# Designing a nanobody against TFB5

The target is general transcription and DNA repair factor IIH subunit TFB5, from Chloridoideae.

Target sequence: MVNAIKSVLIYCDEPMAQLIRNLNASMPESERFIVRMLDSTHLLVLPHAEAMIKAKIDAFRKLNSYVKPH

Starting nanobody, numbered sequentially along the chain: QVQLVETGGGLVQPGGSLRLSCTASGFTISDYFMTWYRQAPGKQRELVAVINPSGDRTNYTDSVRGRFTISRDNTKNMVYLQMNSLKPEDTAVYYCNVAYNDSWGQGTQVTVSS

Structure prediction before any mutation:
């Protein structure tokens, strides 16, 4: 049976995808947001998680950039 | 019953083009992300392309980006893969699938060889 789960596609590099997977695994099972890993860099996630994931990606890049913002 | 049937494969020379088709039956694809995967002998199945339900958002594995285009026709319950500038390393069996399903069809063989 095919399950229709509303999803958003997230595409990112492998280090970022691993960070997102680790975040997902650290949450209680009821709060997990990854619907499907299509491969190591393409994820389907629940729509309500998109903004949080993008904020985490942005925060991670600022912490690891050549000129860190804090 | 849910079925996905891939067609359009064949033998083509390097630099050539092929268009693959995927016909879905037993469900309506309009609400689902649809995918193409491929598997070469001795290798794991790998994602090739993904398209959202409305068809306006797509993504690809890096090795095919710029050469392959996924598209869909929800009124015909079909998904397509346009493959241009084919290379020998594109040789594989190509599978279409619904993004959440673990059942695979027979696929369609693409062979890129001189």
């Amino acid at each position: 049976m095919v399950n229709a789960i509303k999803s958003v596609l997230i595409y990112c590099d492998e280090p970022m995808a691993q960070l997102i997977r680790n975040l997902n695994a650290s949450m209680p099972e009821s709060e997990r947001f990854i619907v499907r890993m299509l491969d190591s860099t393409h994820l389907l996630v629940l729509p309500h998680a998109e903004a949080m994931i993008k904020a985490k990606i942005d925060a991670f890049r600022k912490l690891n950039s050549y000129v860190k913002p804090h | 019953q849910v079925q996905l049937v891939e067609t359009g494969g064949g033998l083509v020379q390097p630099g050539g083009s092929l268009r693959l088709s995927c016909t879905a039956s037993g469900f309506t694809i309009s609400d689902y992300f649809m995918t193409w995967y491929r598997q070469a002998p001795g290798k794991q199945r790998e994602l090739v392309a993904v398209i959202n339900p409305s068809g306006d958002r797509t993504n690809y594995t890096d090795s095919v980006r710029g050469r392959f285009t996924i598209s869909r026709d929800n009124t015909k319950n079909m998904v397509y893969l346009q493959m241009n500038s084919l290379k020998p390393e594109d040789t594989a069996v190509y599978y279409c699938n619904v993004a959440y399903n673990d059942s695979w069809g027979q696929g369609t063989q693409v062979t890129v060889s001189s």

All structures and binding effects here are computed predictions, which only experiments could confirm.

## 1. A99→E

In the binder's CDR3 loop, A99 hydrogen-bonds through its backbone to target R36. What happens when it becomes an acidic glutamate?

Result: The variant scores below the starting design, which remains the incumbent. Its placement on the target is uncertain, so any explanation is tentative, but glutamate may be too long or too polar for this spot.

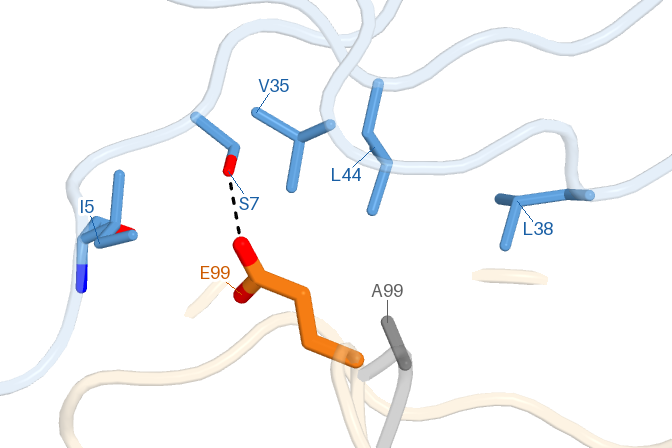
A99→E, with the old side chain in gray, the new one in orange, and target I5, S7, V35, L38 and L44 in blue. Only one of the repeated predictions is pictured each time, with dashes for its possible hydrogen bonds; some don't hold up in repeat predictions, and the text doesn't count them.

## 2. T35→F

Binder T35, in CDR1, only grazes target L38. How does a large aromatic ring fare here?

Result: The predicted loss is large. No reliable binding arrangement emerges, perhaps because the space beside target L38 cannot hold a ring.

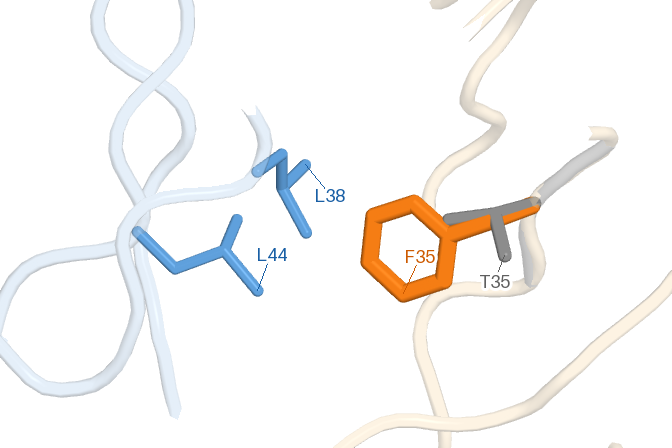
T35→F overlaid on the incumbent's pose, with target L38 and L44.

## 3. F33→M

The ring of binder F33, in CDR1, rests against target S7, L9 and L44. What does flexible methionine do in its place?

Result: This variant comes out far behind in the prediction, and its contacts cannot be assigned with confidence. Methionine is also hydrophobic, so the ring's flat, rigid shape may be what counts.

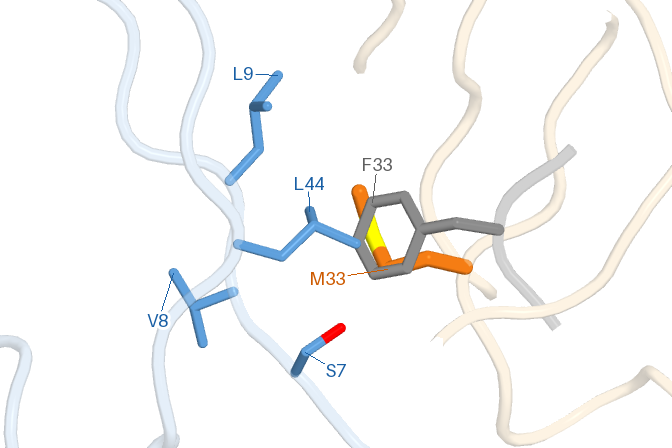
F33→M beside target S7, V8, L9 and L44.

## 4. A99→D

Binder A99 meets target R36 through a backbone hydrogen bond. How does aspartate, a shorter acid than glutamate, compare?

Result: Binding is predicted to be much worse, with no dependable pose. Shortening the acid is no remedy, which suggests that charge is unwelcome near the hydrophobic target residues L38 and L44.

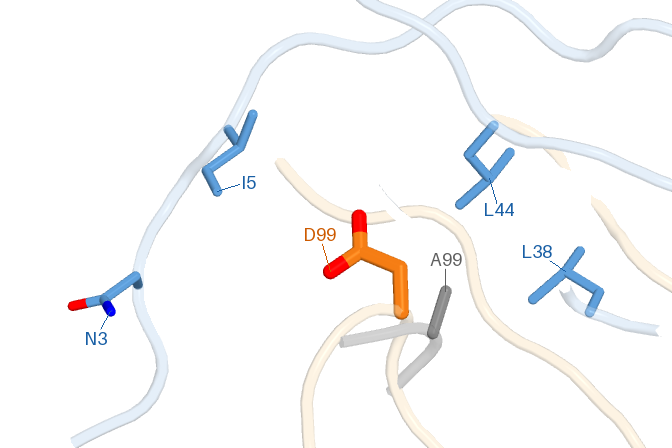
A99→D with target N3, I5, L38 and L44.

## 5. Y100→F

Binder Y100, in CDR3, hydrogen-bonds to target S7 and the backbone of I5, and lies against V35 and L44. Its own backbone bonds to target R36. What follows from removing its hydroxyl?

Result: The edit is predicted to diminish binding. The new contacts are unclear, but phenylalanine cannot make tyrosine's side-chain hydrogen bonds, a likely source of the loss.

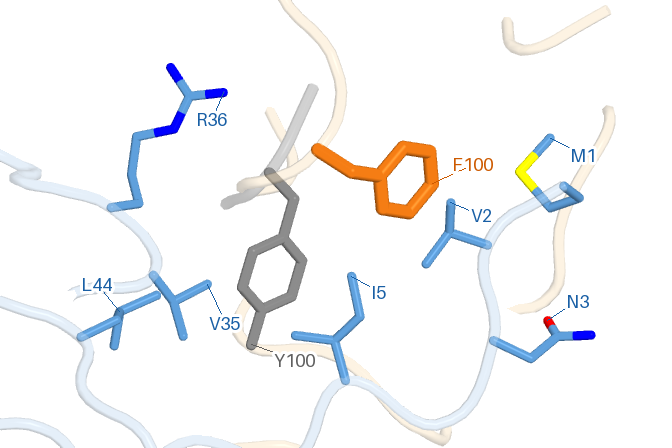
Y100→F among target residues including I5, V35, R36 and L44.

## 6. F33→L

Binder F33 covers target S7, L9 and L44. How does branched leucine suit that patch?

Result: It scores far below the incumbent, and the complex is poorly defined. With both methionine and leucine falling short, the patch seems to prefer a broad aromatic face.

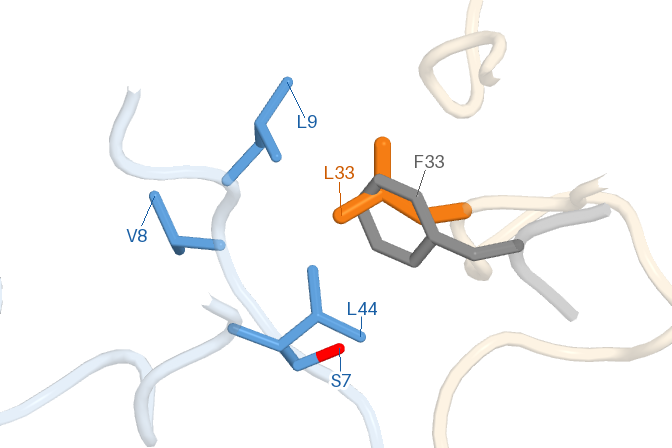
F33→L beside target S7, V8, L9 and L44.

## 7. A99→K

Binder A99, backbone-bonded to target R36, carries only a methyl group. What about a long, positively charged lysine?

Result: A large predicted loss follows, without a trustworthy pose. Both signs of charge lose here, pointing to limited room or the cost of shielding a charge from water.

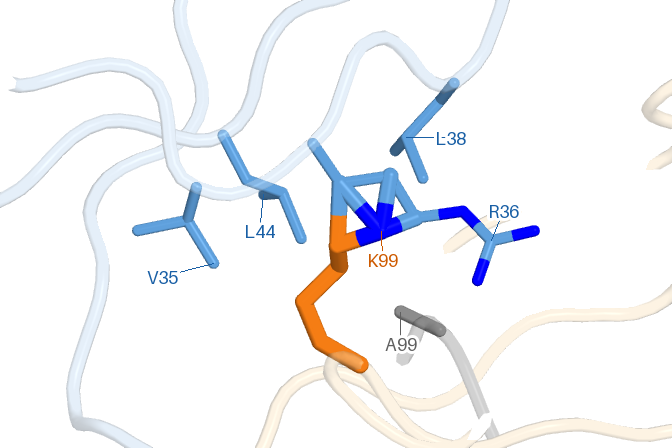
A99→K with target V35, R36, L38 and L44.

## 8. V50→I

In CDR2, binder V50 nestles against target L9 and L38. What difference does isoleucine's extra carbon make?

Result: The variant is predicted to bind worse. Its geometry is too uncertain to show why, though valine may already fill the available space.

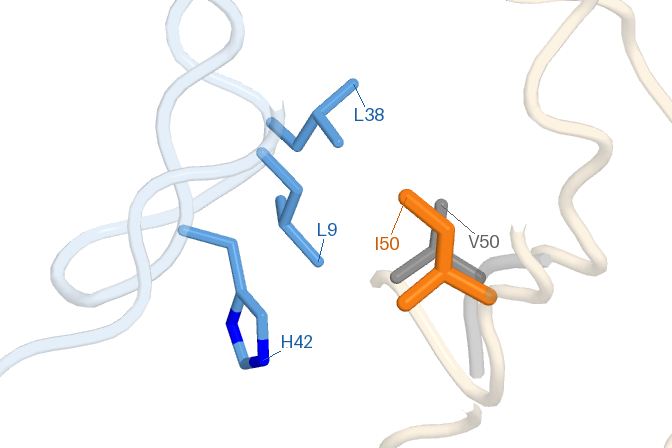
V50→I near target L9, L38 and H42.

## 9. Y32→L

Binder Y32, in CDR1, lies along V2, N3 and A4 at the target's N-terminus. How does the smaller leucine fare?

Result: It comes out ahead in the prediction, and this variant becomes the incumbent. L32 keeps contact with target V2 and A4 but leaves N3, while binder F27 now reaches target V2. The smaller side chain may let these hydrophobic groups gather more closely.

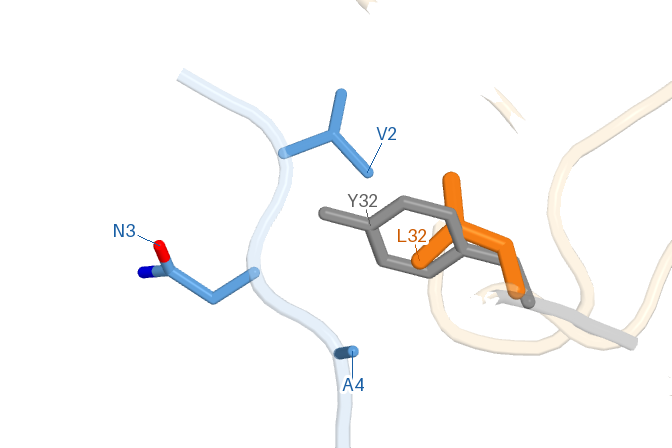
Y32→L beside target V2, N3 and A4.

## 10. A99→L

In the new incumbent, binder A99 only brushes target R36, L38 and L44. What happens with leucine, which adds bulk without charge?

Result: Predicted binding falls sharply, and the nanobody has no clear placement. Since a hydrophobic replacement also loses, size is probably part of the problem at this position.

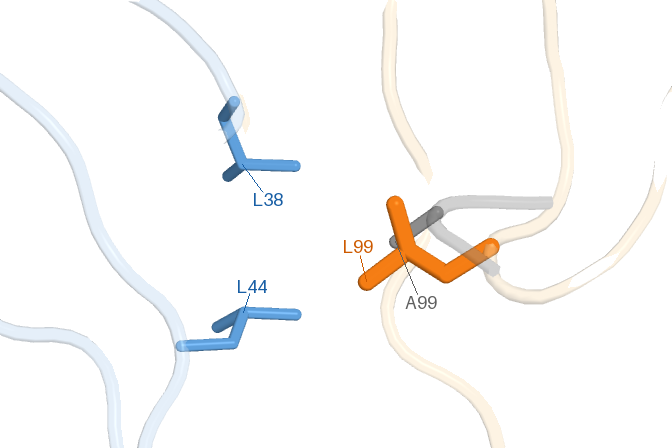
A99→L with target L38 and L44.

## 11. N101→R

Binder N101, in CDR3, makes only glancing contact with target R36. What does a long, basic arginine change?

Result: The edit is predicted to boost binding and joins Y32→L in the incumbent. R101 leans against target V2, and the binder's own V2 also gains contact with that residue. No salt bridge appears, so the benefit plausibly comes from packing by arginine's long side chain.

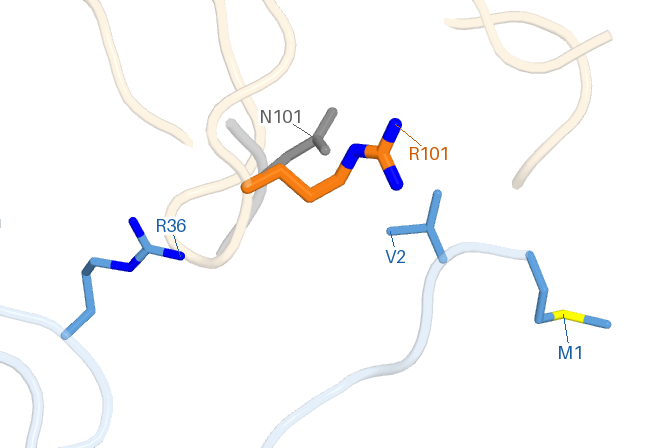
N101→R with target M1, V2 and R36.

## 12. A99→P

Binder A99 still sits at the fringe of target R36, L38 and L44. How does compact, rigid proline compare?

Result: The variant scores below the incumbent. P99 makes a backbone hydrogen bond to target R36 and presses against L38 and L44. Binder F33 gains contact with target L9, and binder T35 with target L38. However, binder V98 loses target V2, and binder Y100 loses target L44. Proline may reshape CDR3 at its neighbors' expense.

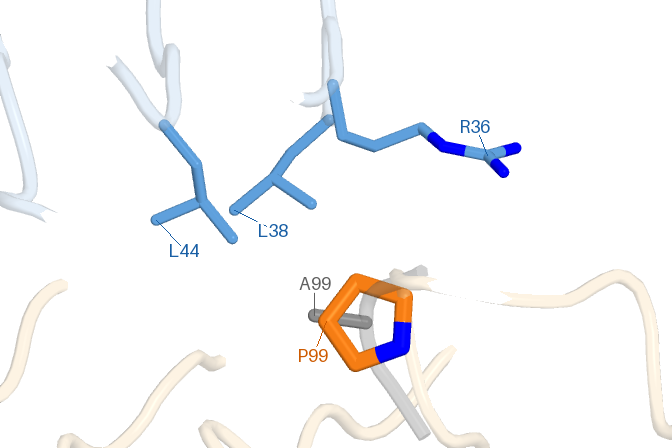
A99→P beside target R36, L38 and L44.

## 13. N59→W

Binder N59, in CDR2, touches target Y11 and H42 and hydrogen-bonds to the histidine. What does tryptophan do beside these two rings?

Result: It comes out far behind in the prediction, with no convincing pose. Tryptophan probably crowds the site and gives up asparagine's hydrogen bond.

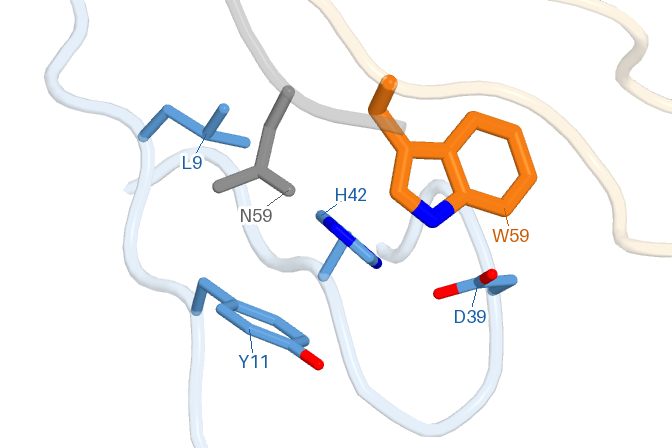
N59→W with target L9, Y11, D39 and H42.

## 14. D102→W

Binder D102, in CDR3, forms a salt bridge with target R36. Aromatic rings can also pair with arginine, so how does tryptophan compare?

Result: The variant is predicted to bind much worse. Its contacts are unresolved, but a neutral ring cannot keep the salt bridge, which is the likely cost.

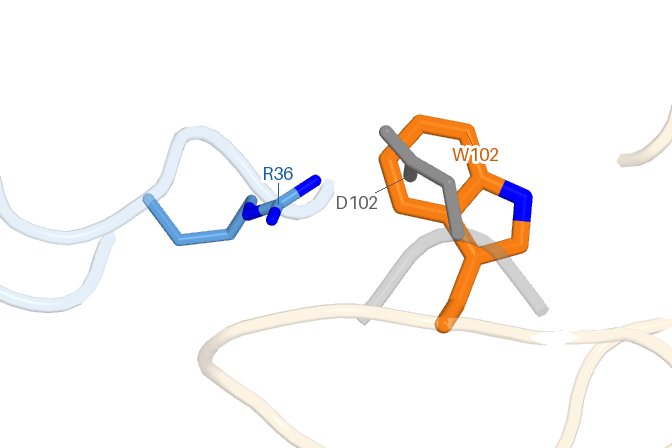
D102→W overlaid on the incumbent's pose, with target R36.

## 15. F27→S

Binder F27, in CDR1, rests on target V2. What is the effect of a small, polar serine?

Result: This is a predicted loss. S27 makes no lasting contact with the target, and binder R101 also slips away from target V2. The ring seems to help hold the cluster around that valine together.

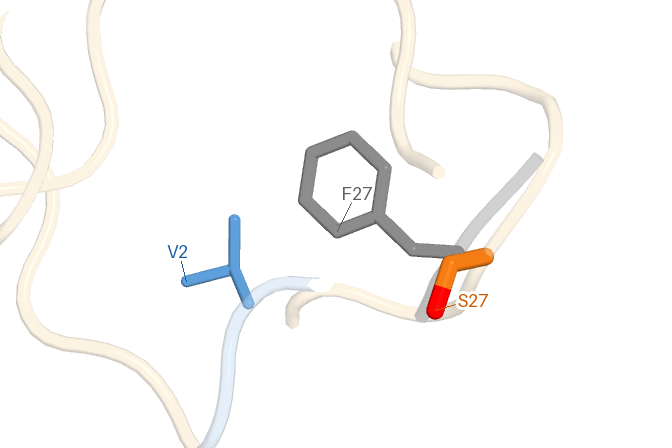
F27→S near target V2.

## 16. Y100→R

In the incumbent, binder Y100 hydrogen-bonds to the backbone of target I5 and fits against I5, V35 and L44. How does arginine suit this mixed polar and hydrophobic site?

Result: It scores far below the incumbent. R100 keeps contact with target I5 and V35, bonds to the backbone of target N3, and uses its own backbone to bond to target R36. Binder F33 also picks up target V8. Yet the bond to target I5 and the contact with L44 are gone, suggesting that the new interactions cannot replace tyrosine's fit.

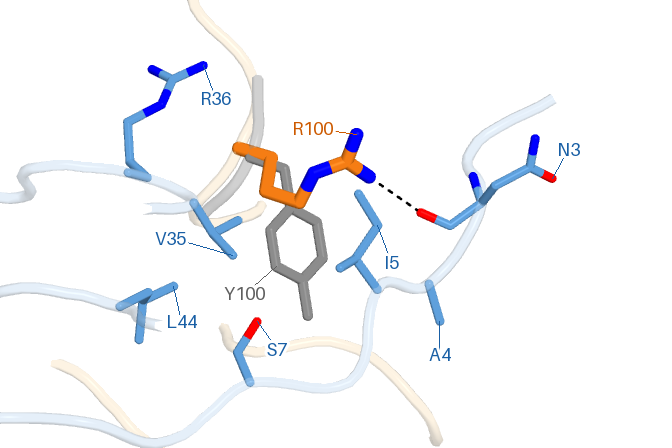
Y100→R among target residues including N3, I5, V35, R36 and L44.

## 17. D102→Y

Binder D102 pairs its charge with target R36. What happens with tyrosine, which offers both a ring and a hydroxyl?

Result: The edit is predicted to diminish binding greatly. Y102 hydrogen-bonds to target R36 and lies against it, but these contacts apparently do not make up for the salt bridge.

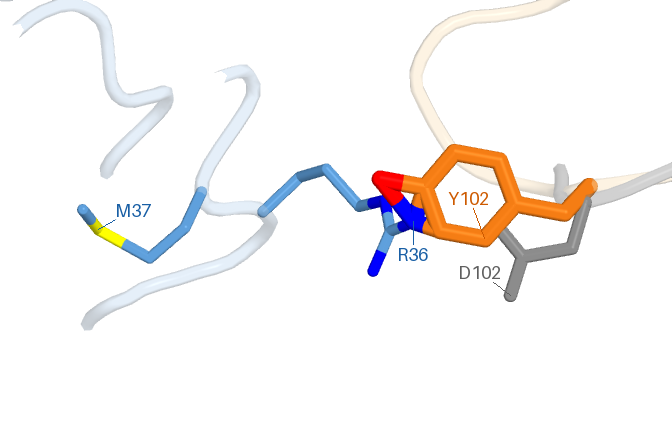
D102→Y with target R36 and M37.

## What this target wants from a binder

The best design carries Y32→L and N101→R. It is predicted to bind far better than the starting nanobody, with moderate confidence in the modelled interface.

Final sequence: QVQLVETGGGLVQPGGSLRLSCTASGFTISDLFMTWYRQAPGKQRELVAVINPSGDRTNYTDSVRGRFTISRDNTKNMVYLQMNSLKPEDTAVYYCNVAYRDSWGQGTQVTVSS

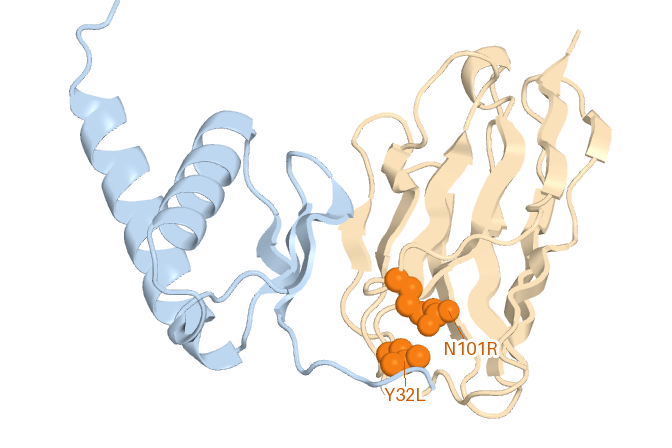
The final complex, with the target in pale blue, the binder in pale orange, and the side chains from Y32→L and N101→R as orange spheres.

The predictions favor close packing around the target's N-terminus, where both retained edits sit. Binder V2, F27, L32, V98 and R101 surround target V2, while binder D31 and L32 meet target A4. Leucine at 32, arginine at 101 and phenylalanine at 27 each beat the alternative tried.

Along the target's strands, the predictions favor the original side chains: an aromatic ring at binder position 33, valine at 50, and small residues at 35 and 99. Binder Y100 appears to need both its ring, against target I5, V35 and L44, and its hydroxyl.

Polar contacts complete the modelled interface. An acid is favored at binder 102, opposite target R36, and asparagine at binder 59, beside target H42. The framework contributes too, though it goes untested: binder Y37 and L47 meet target L38, binder Y60 bonds to target H42, and binder D62 and R65 bond to target Y11.

The predictions argue against adding bulk at binder positions 35, 50, 59 or 99, removing the rings at 27, 33 or 100, and trading the salt bridge at 102 for an aromatic contact.